Designing a minibinder against a fungal cytochrome b5 heme-binding domain protein

How can a small helical protein grip a surface that mixes aromatic rings, exposed backbone and polar side chains? Rings invite nonpolar packing, but any polar group covered along the way needs a partner to replace its water. This is the problem posed by our target, a cytochrome b5 heme-binding domain-containing protein from Fungi incertae sedis.

The target sequence, possibly a single domain: MSYLITETAFWGHSSKWTNWRNYVPRHQRVFTQRELAQHDGSNPGLPLLLAIEGDVYDVSSGWGFYGPGSSYNQFAGRDASRAFGTNCLSRSDHLTHDTRGLNSNELAGIKGWHKYFDNHQQYVKIGVVKLDPIDPAAPIPPPCEDAKPRPK

The starting binder: QELTSQELNQAKFMAAEFVVEARAAGVPISDEEAEEIERFFIEEMKENGIDGVVKLLNRLLKALQ

Predicted structure:
């Protein structure tokens, strides 16, 4: 409880509580899924964004991976947490935040990718996305037949 | 020690990321050297996990600047 109360724990320093606001970027943006979708690289006037586990990252410095025509552009403009866990690029129904039915290895994979984005020096967390609730009656996307690790 | 399929995929991805960025920066990395870099990232994953591999990647990308 106590660490949730103090802003100094967030920044790890400073007794100047009211002054820290001057050094923090503007409030993190809250995206709708529709707003986020505009940031898929198709509009060069907008930054390239993606989300994982609801956190939104500016990945514009990764244009070669996430820009139009690149291998991972389908992750841009959305929260595709499922596909991060399944490594499935061949099924469009894996490009979703619906992680129902994933096994522990797949869920750990999502956590690993989340850490990658959180700690990558060139990517910036800029906000969160409001994700539509998953209908529990909707079919769970089927497994990806083509998801293979690279050979050694 | 054996990596999970997820850990292996993540290490390979980050090694490839560095190779792509280095080649774009004009560093002449051969395919054989790229394979050596991949093995190095895989060993880092075995030793220090995802946190170690991301730190390694950050150091290498910064060196290209």
């Amino acid at each position: 409880m106590s660490y949730l109360i103090t802003e100094t724990a967030f920044w790890g320093h400073s007794s100047k509580w009211t002054n820290w606001r001057n050094y923090v970027p503007r409030h993190q943006r809250v995206f709708t899924q529709r707003e986020l979708a505009q940031h898929d690289g198709s509009n060069p006037g907008l930054p390239l964004l993606l989300a994982i586990e609801g956190d939104v990252y500016d990945v514009s410095s990764g244009w070669g991976f996430y820009g139009p025509g690149s291998s991972y552009n389908q992750f841009a403009g959305r929260d595709a947490s499922r596909a991060f866990g399944t490594n499935c690029l061949s099924r469009s129904d894996h490009l979703t935040h619906d992680t129902r039915g994933l096994n522990s290895n797949e869920l750990a994979g999502i956590k690993g990718w989340h850490k990658y984005f959180d700690n990558h020096q060139q990517y910036v967390k800029i906000g969160v996305v409001k994700l539509d609730p998953i209908d529990p009656a909707a079919p769970i996307p089927p497994p990806c037949e083509d998801a293979k690790p690279r050979p050694k | 020690q054996e990596l999970t399929s997820q850990e292996l995929n993540q290490a390979k991805f980050m090694a490839a990321e560095f190779v792509v960025e280095a080649r774009a920066a004009g560093v002449p990395i051969s395919d054989e050297e790229a394979e050596e870099i991949e093995r190095f990232f895989i060993e880092e994953m075995k030793e220090n996990g995802i946190d170690g591999v991301v730190k390694l990647l950050n150091r290498l990308l910064k060196a290209l600047q």

Every complex here is a computed model, and every binding outcome is a prediction rather than a measurement.

The binder begins with helix 1 running from target N87 and N105, across W113 and Y116, to F65, while helix 3 meets the target between G112 and Q121. Mutations always refer to the binder. Each variant is made from the baseline, the best design so far, and compared with it.

1. If we swap in K12P, does the modelled binder hold the target any differently? Result: Yes, it holds far less well, with no reliable placement. K12 has no steady target contact, but it sits in helix 1 among residues that do. Proline lacks a backbone amide hydrogen and probably disrupts that helix.

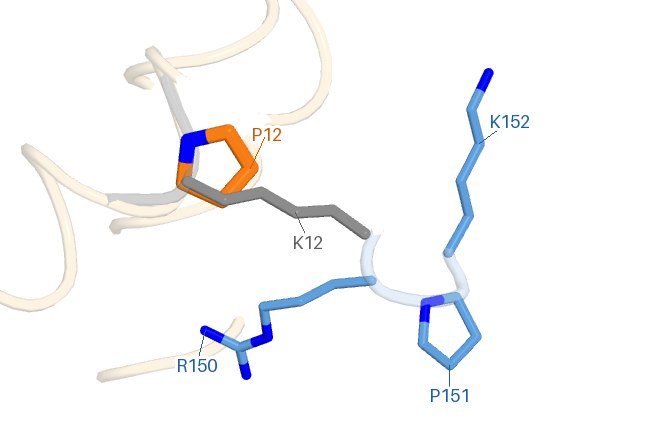
K12P near target R150, P151 and K152, with the old side chain gray, the new one orange and target residues blue. Dashes in these pictures mark polar contacts in a single prediction; the text follows the consensus of the predictions, so the two can differ.

2. What is the predicted binding outcome of E17F+E21T+I50P+L57I? Result: A large reduction, leaving no trustworthy pose. In the baseline, E17 hydrogen-bonds to target Y116 and H120, I50 lies against G112 and K115, and E21 and L57 only graze the target. Phenylalanine cannot make those bonds and proline may distort helix 3, but we cannot apportion the blame.

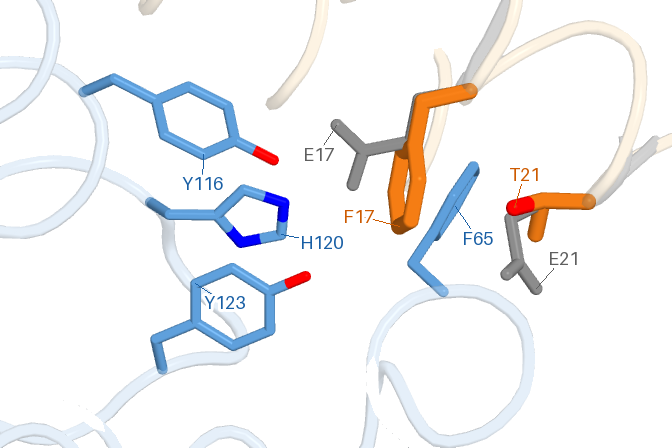
E17F and E21T with target F65, Y116, H120 and Y123.

3. Is N9Q predicted to be neutral for binding? Result: No, it is detrimental. N9, in helix 1, hydrogen-bonds to target N87, whereas glutamine merely rests against it. The bond from binder S5 to target N105 also disappears. The amide is retained, so the extra methylene probably spoils its positioning.

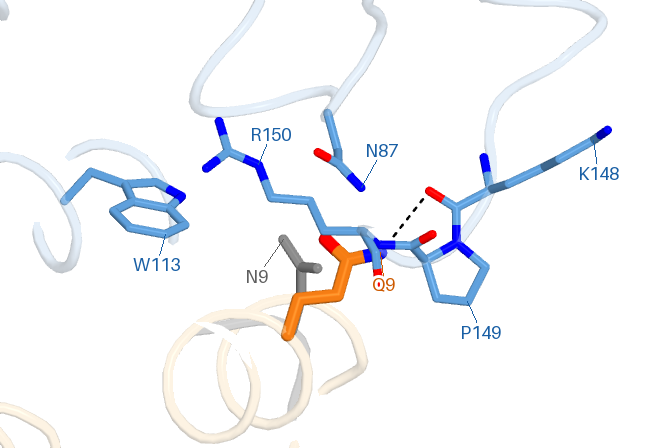
N9Q with target N87, W113 and P149.

4. Should we expect F13Y+E17R+E38D+L57Y to bind more tightly or more loosely than the baseline? Result: Far more loosely, and the model cannot settle on a pose. F13 normally nestles against target Y72, W113 and Y116, while E38, in helix 2, has no lasting contact. Reversing the charge at 17 is a plausible cause, though the added bulk at 13 or 57 could contribute.

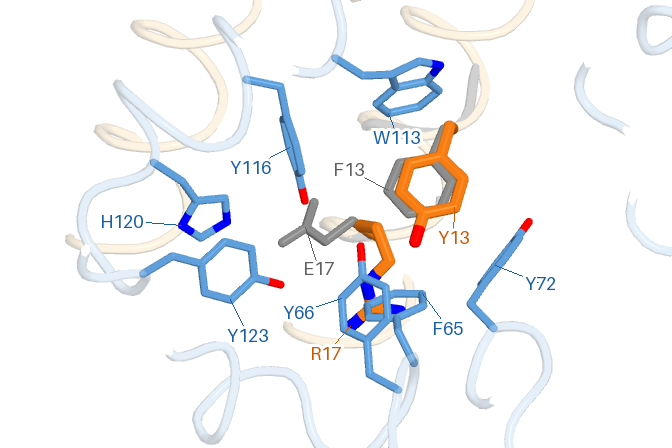
F13Y and E17R with target F65, Y72, W113, Y116 and H120.

5. Does K62E change the predicted hold on the target? Result: Yes, it holds better, and K62E enters the baseline. This helix 3 position only brushes target Q121, before and after. The charge reversal may improve longer-range electrostatics, but the contacts offer no explanation.

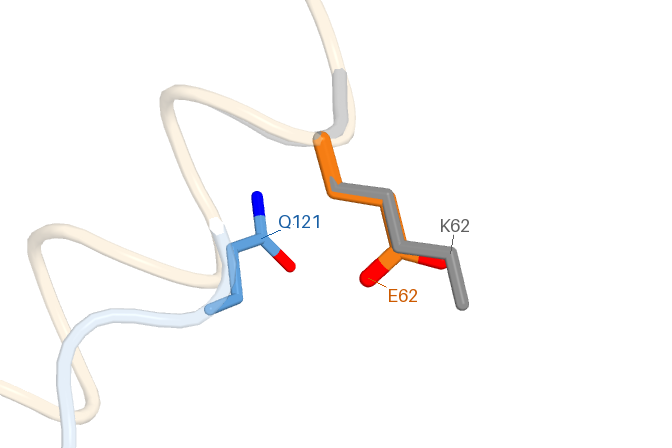
K62E beside target Q121.

6. What does the model give for N9S+I50L+V54H+Q65I? Result: A large reduction in binding, with no dependable complex. The mutations replace N9, which bonds to target N87, and reshape helix 3 where I50 meets G112 and K115 and V54 meets Y116 and N119. Binder Q65 is peripheral. A polar histidine may fit poorly at 54, but no variant tests it alone.

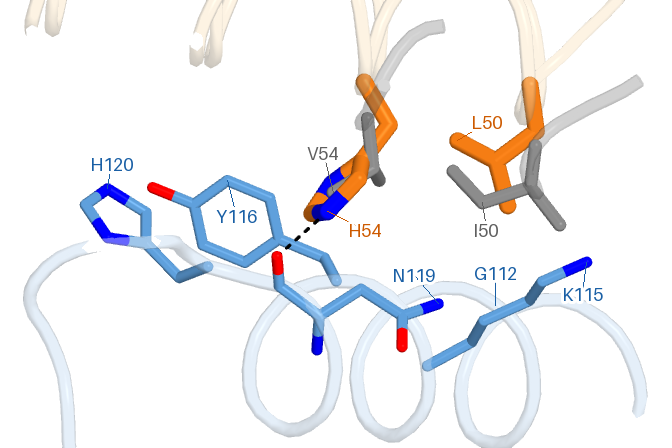
V54H and I50L with target G112, K115, Y116 and N119.

7. Is A24E neutral as far as computed binding goes? Result: No, it is detrimental. Neither residue at this helix 1 position keeps a contact with the target. Alanine favors helices, so the cost might arise within the binder, but the interface does not reveal it.

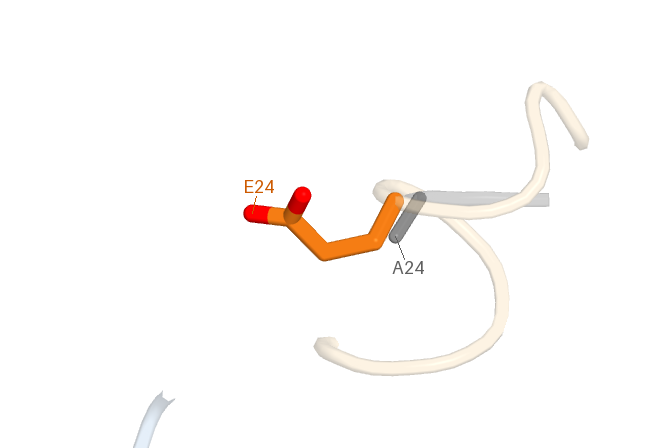
A24E, with no target residue close enough to draw.

8. Can you say whether F18Y is expected to tighten or loosen binding? Result: It tightens it, and F18Y is carried forward. Neither ring makes steady contact with the target from this helix 1 position, yet binder N58 now leans on target H120. The added hydroxyl may subtly adjust how the binder's helices sit.

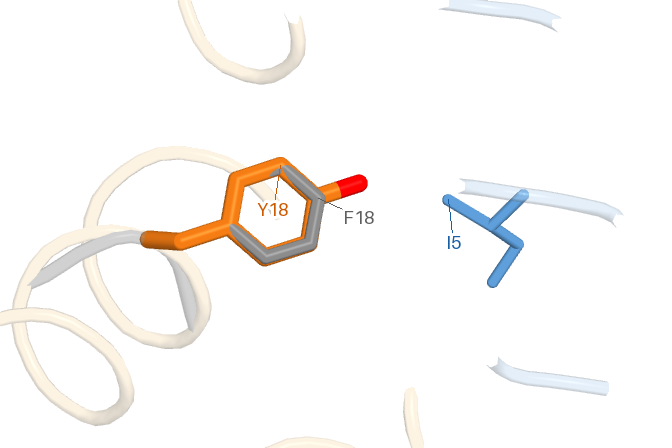
F18Y with target I5.

9. With P28E swapped in, does the modelled hold differ? Result: Not really, so the baseline stays. This loop position is off the interface with either residue. Binder N58 loses its packing against target H120, which suggests that this contact alone is not decisive.

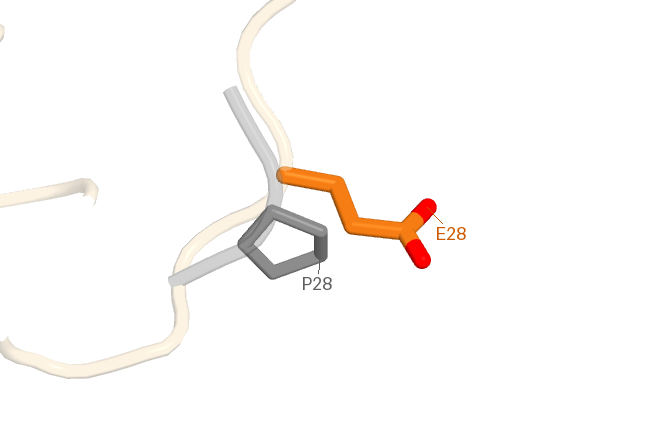
P28E, with no target residue within drawing range.

10. What is the computed outcome of F13P? Result: A large reduction in binding, with no credible placement. In this baseline, F13 packs among target F65, Y72, W113 and Y116. Proline removes the ring and interrupts helix 1, so it probably damages both the contact and its support.

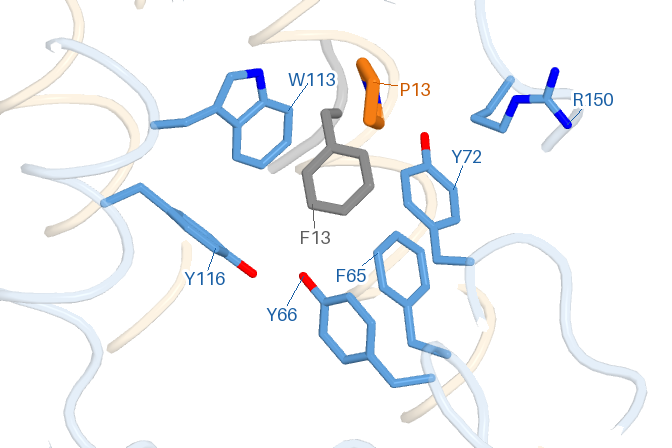
F13P with target F65, Y72, W113 and Y116.

11. Does the model treat E17Y as neutral? Result: No, it is severely detrimental, and the pose becomes uncertain. E17 lies against target F65 while hydrogen-bonding to Y116 and H120. A ring might seem suited to such neighbors, but a bulky phenol apparently cannot replace a carboxylate that reaches two partners.

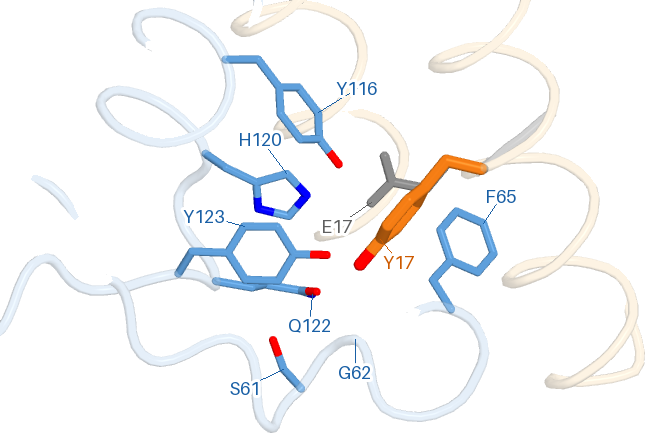
E17Y with target F65, Y116, H120 and Y123.

12. Is R59F predicted to bind more tightly or more loosely? Result: Neither; it binds about as well and is not kept. Although it adjoins binder N58 in helix 3, position 59 has no steady target contact as arginine or phenylalanine. Hydrophobic surface seems to gain nothing without a partner.

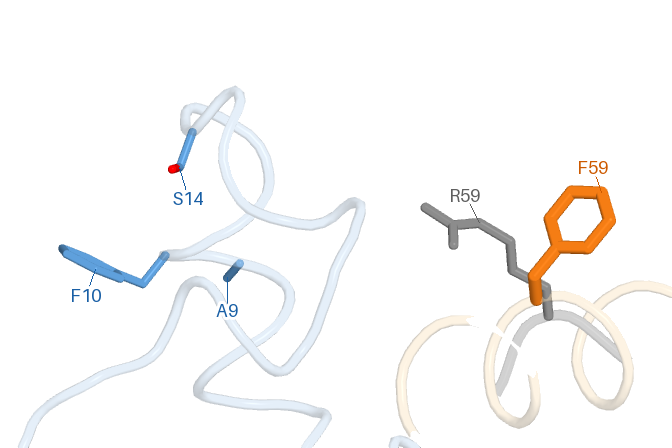
R59F with target A9, F10 and S14.

13. If we introduce E17V, does the predicted hold change? Result: Yes, it weakens greatly, and no convincing pose remains. Valine is short and cannot hydrogen-bond to target Y116 or H120 through its side chain. Since small valine and large tyrosine both fare badly, the missing carboxylate is a likelier explanation than size.

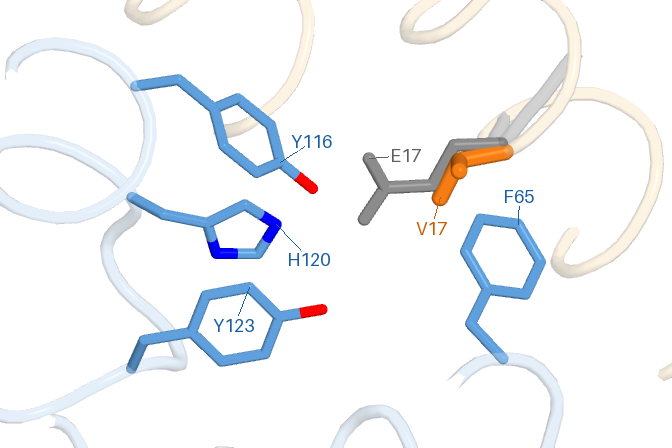
E17V with target F65, Y116, H120 and Y123.

14. What binding outcome is predicted for Q6K? Result: A large reduction, without a reliable complex. Q6, early in helix 1, hydrogen-bonds to target N87 and the G85 backbone while fitting against N105 and G109. Its amide can both donate and accept. Lysine only donates, and probably brings an unwelcome charge into a close fit.

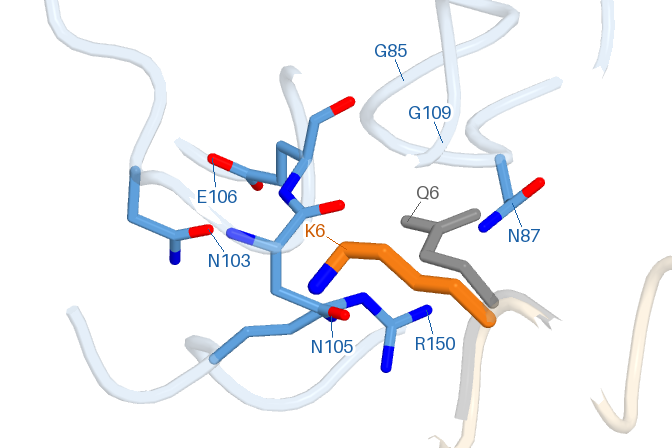
Q6K with target G85, N87, N105 and G109.

15. Is A24E+V27K+P28E+V54I neutral for predicted binding? Result: No, it is beneficial, and all four mutations join the baseline. Positions 24, 27 and 28 remain off the interface. I54 keeps valine's packing on target Y116 and N119 and also reaches K115. That lysine gains a salt bridge with binder D51 and loses contact with binder I50. Alone, A24E is worse and P28E neutral, so the fuller packing at 54 is an attractive explanation, but neither V54I nor V27K is isolated.

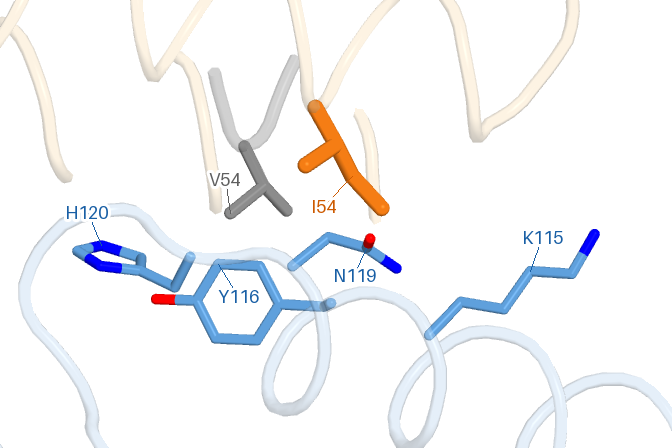
V54I with target K115, Y116, N119 and H120.

16. Would F13Y on its own bind more tightly or more loosely in the model? Result: More loosely. Tyrosine keeps the contacts with target Y72, W113 and Y116, adds F65 and hydrogen-bonds to Y66, while binder N58 slips off H120. The new bond may not repay the cost of burying and accommodating a hydroxyl. More contacts need not make a better design.

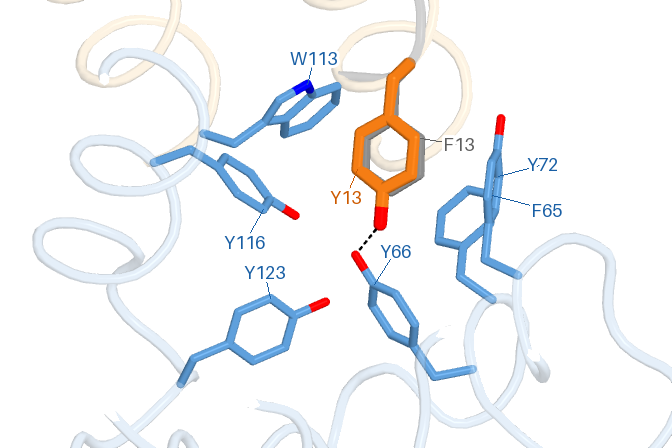
F13Y with target F65, Y66, Y72, W113 and Y116.

17. Does E17R+E21K+L57V+Q65M alter the modelled hold? Result: Yes, it is far weaker, with no dependable pose. Binder E21, L57 and Q65 only skim the target, whereas E17 packs against target F65 and Y116 and bonds to Y116 and H120. Losing that carboxylate is the likeliest cause, consistent with the single mutations there, though the others may contribute.

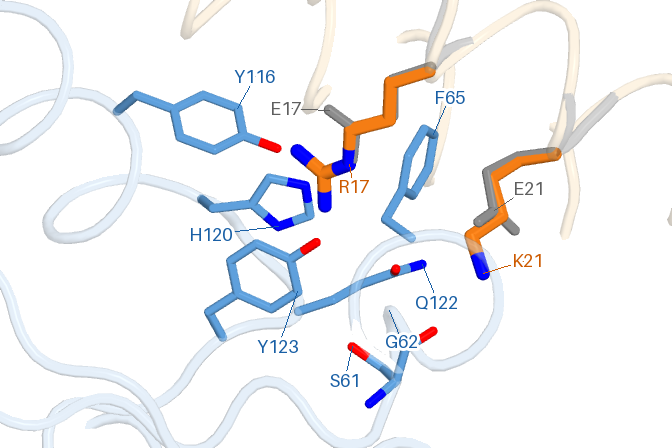
E17R and E21K with target F65, Y116, H120 and Y123.

The best design is variant 15, which carries F18Y+A24E+V27K+P28E+V54I+K62E. It has a confidently modelled interface and is predicted to bind far better than the start.

Its sequence: QELTSQELNQAKFMAAEYVVEAREAGKEISDEEAEEIERFFIEEMKENGIDGVIKLLNRLLEALQ

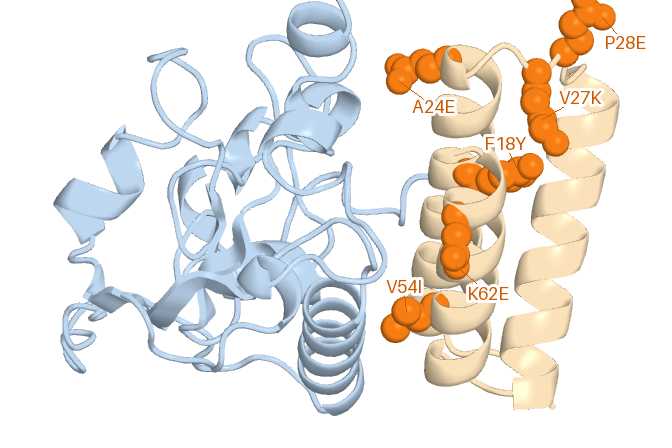
The final complex, with the target pale blue, the binder pale orange and the mutated side chains as orange spheres.

So what does this target want? The predictions favor an unbroken helix 1 with phenylalanine at 13 against target Y72, W113 and Y116, and glutamate at 17 bonding to Y116 and H120. They favor glutamine at 6, bonding to the target's G85 backbone, and asparagine over glutamine at 9, although the final model lacks that residue's bond to N87. Binder S5, Q10, M14 and V20 complete this face but are never varied.

On helix 3, the favored design places a branched nonpolar residue at 54, an acid at 51 opposite target K115, and an amide at 58 bonding to the backbone of N119 and Q121. Y18 and E62 help for reasons that remain unclear. The predictions argue against proline within helix 1, lysine at 6, a ring hydroxyl at 13 and giving up the carboxylate at 17.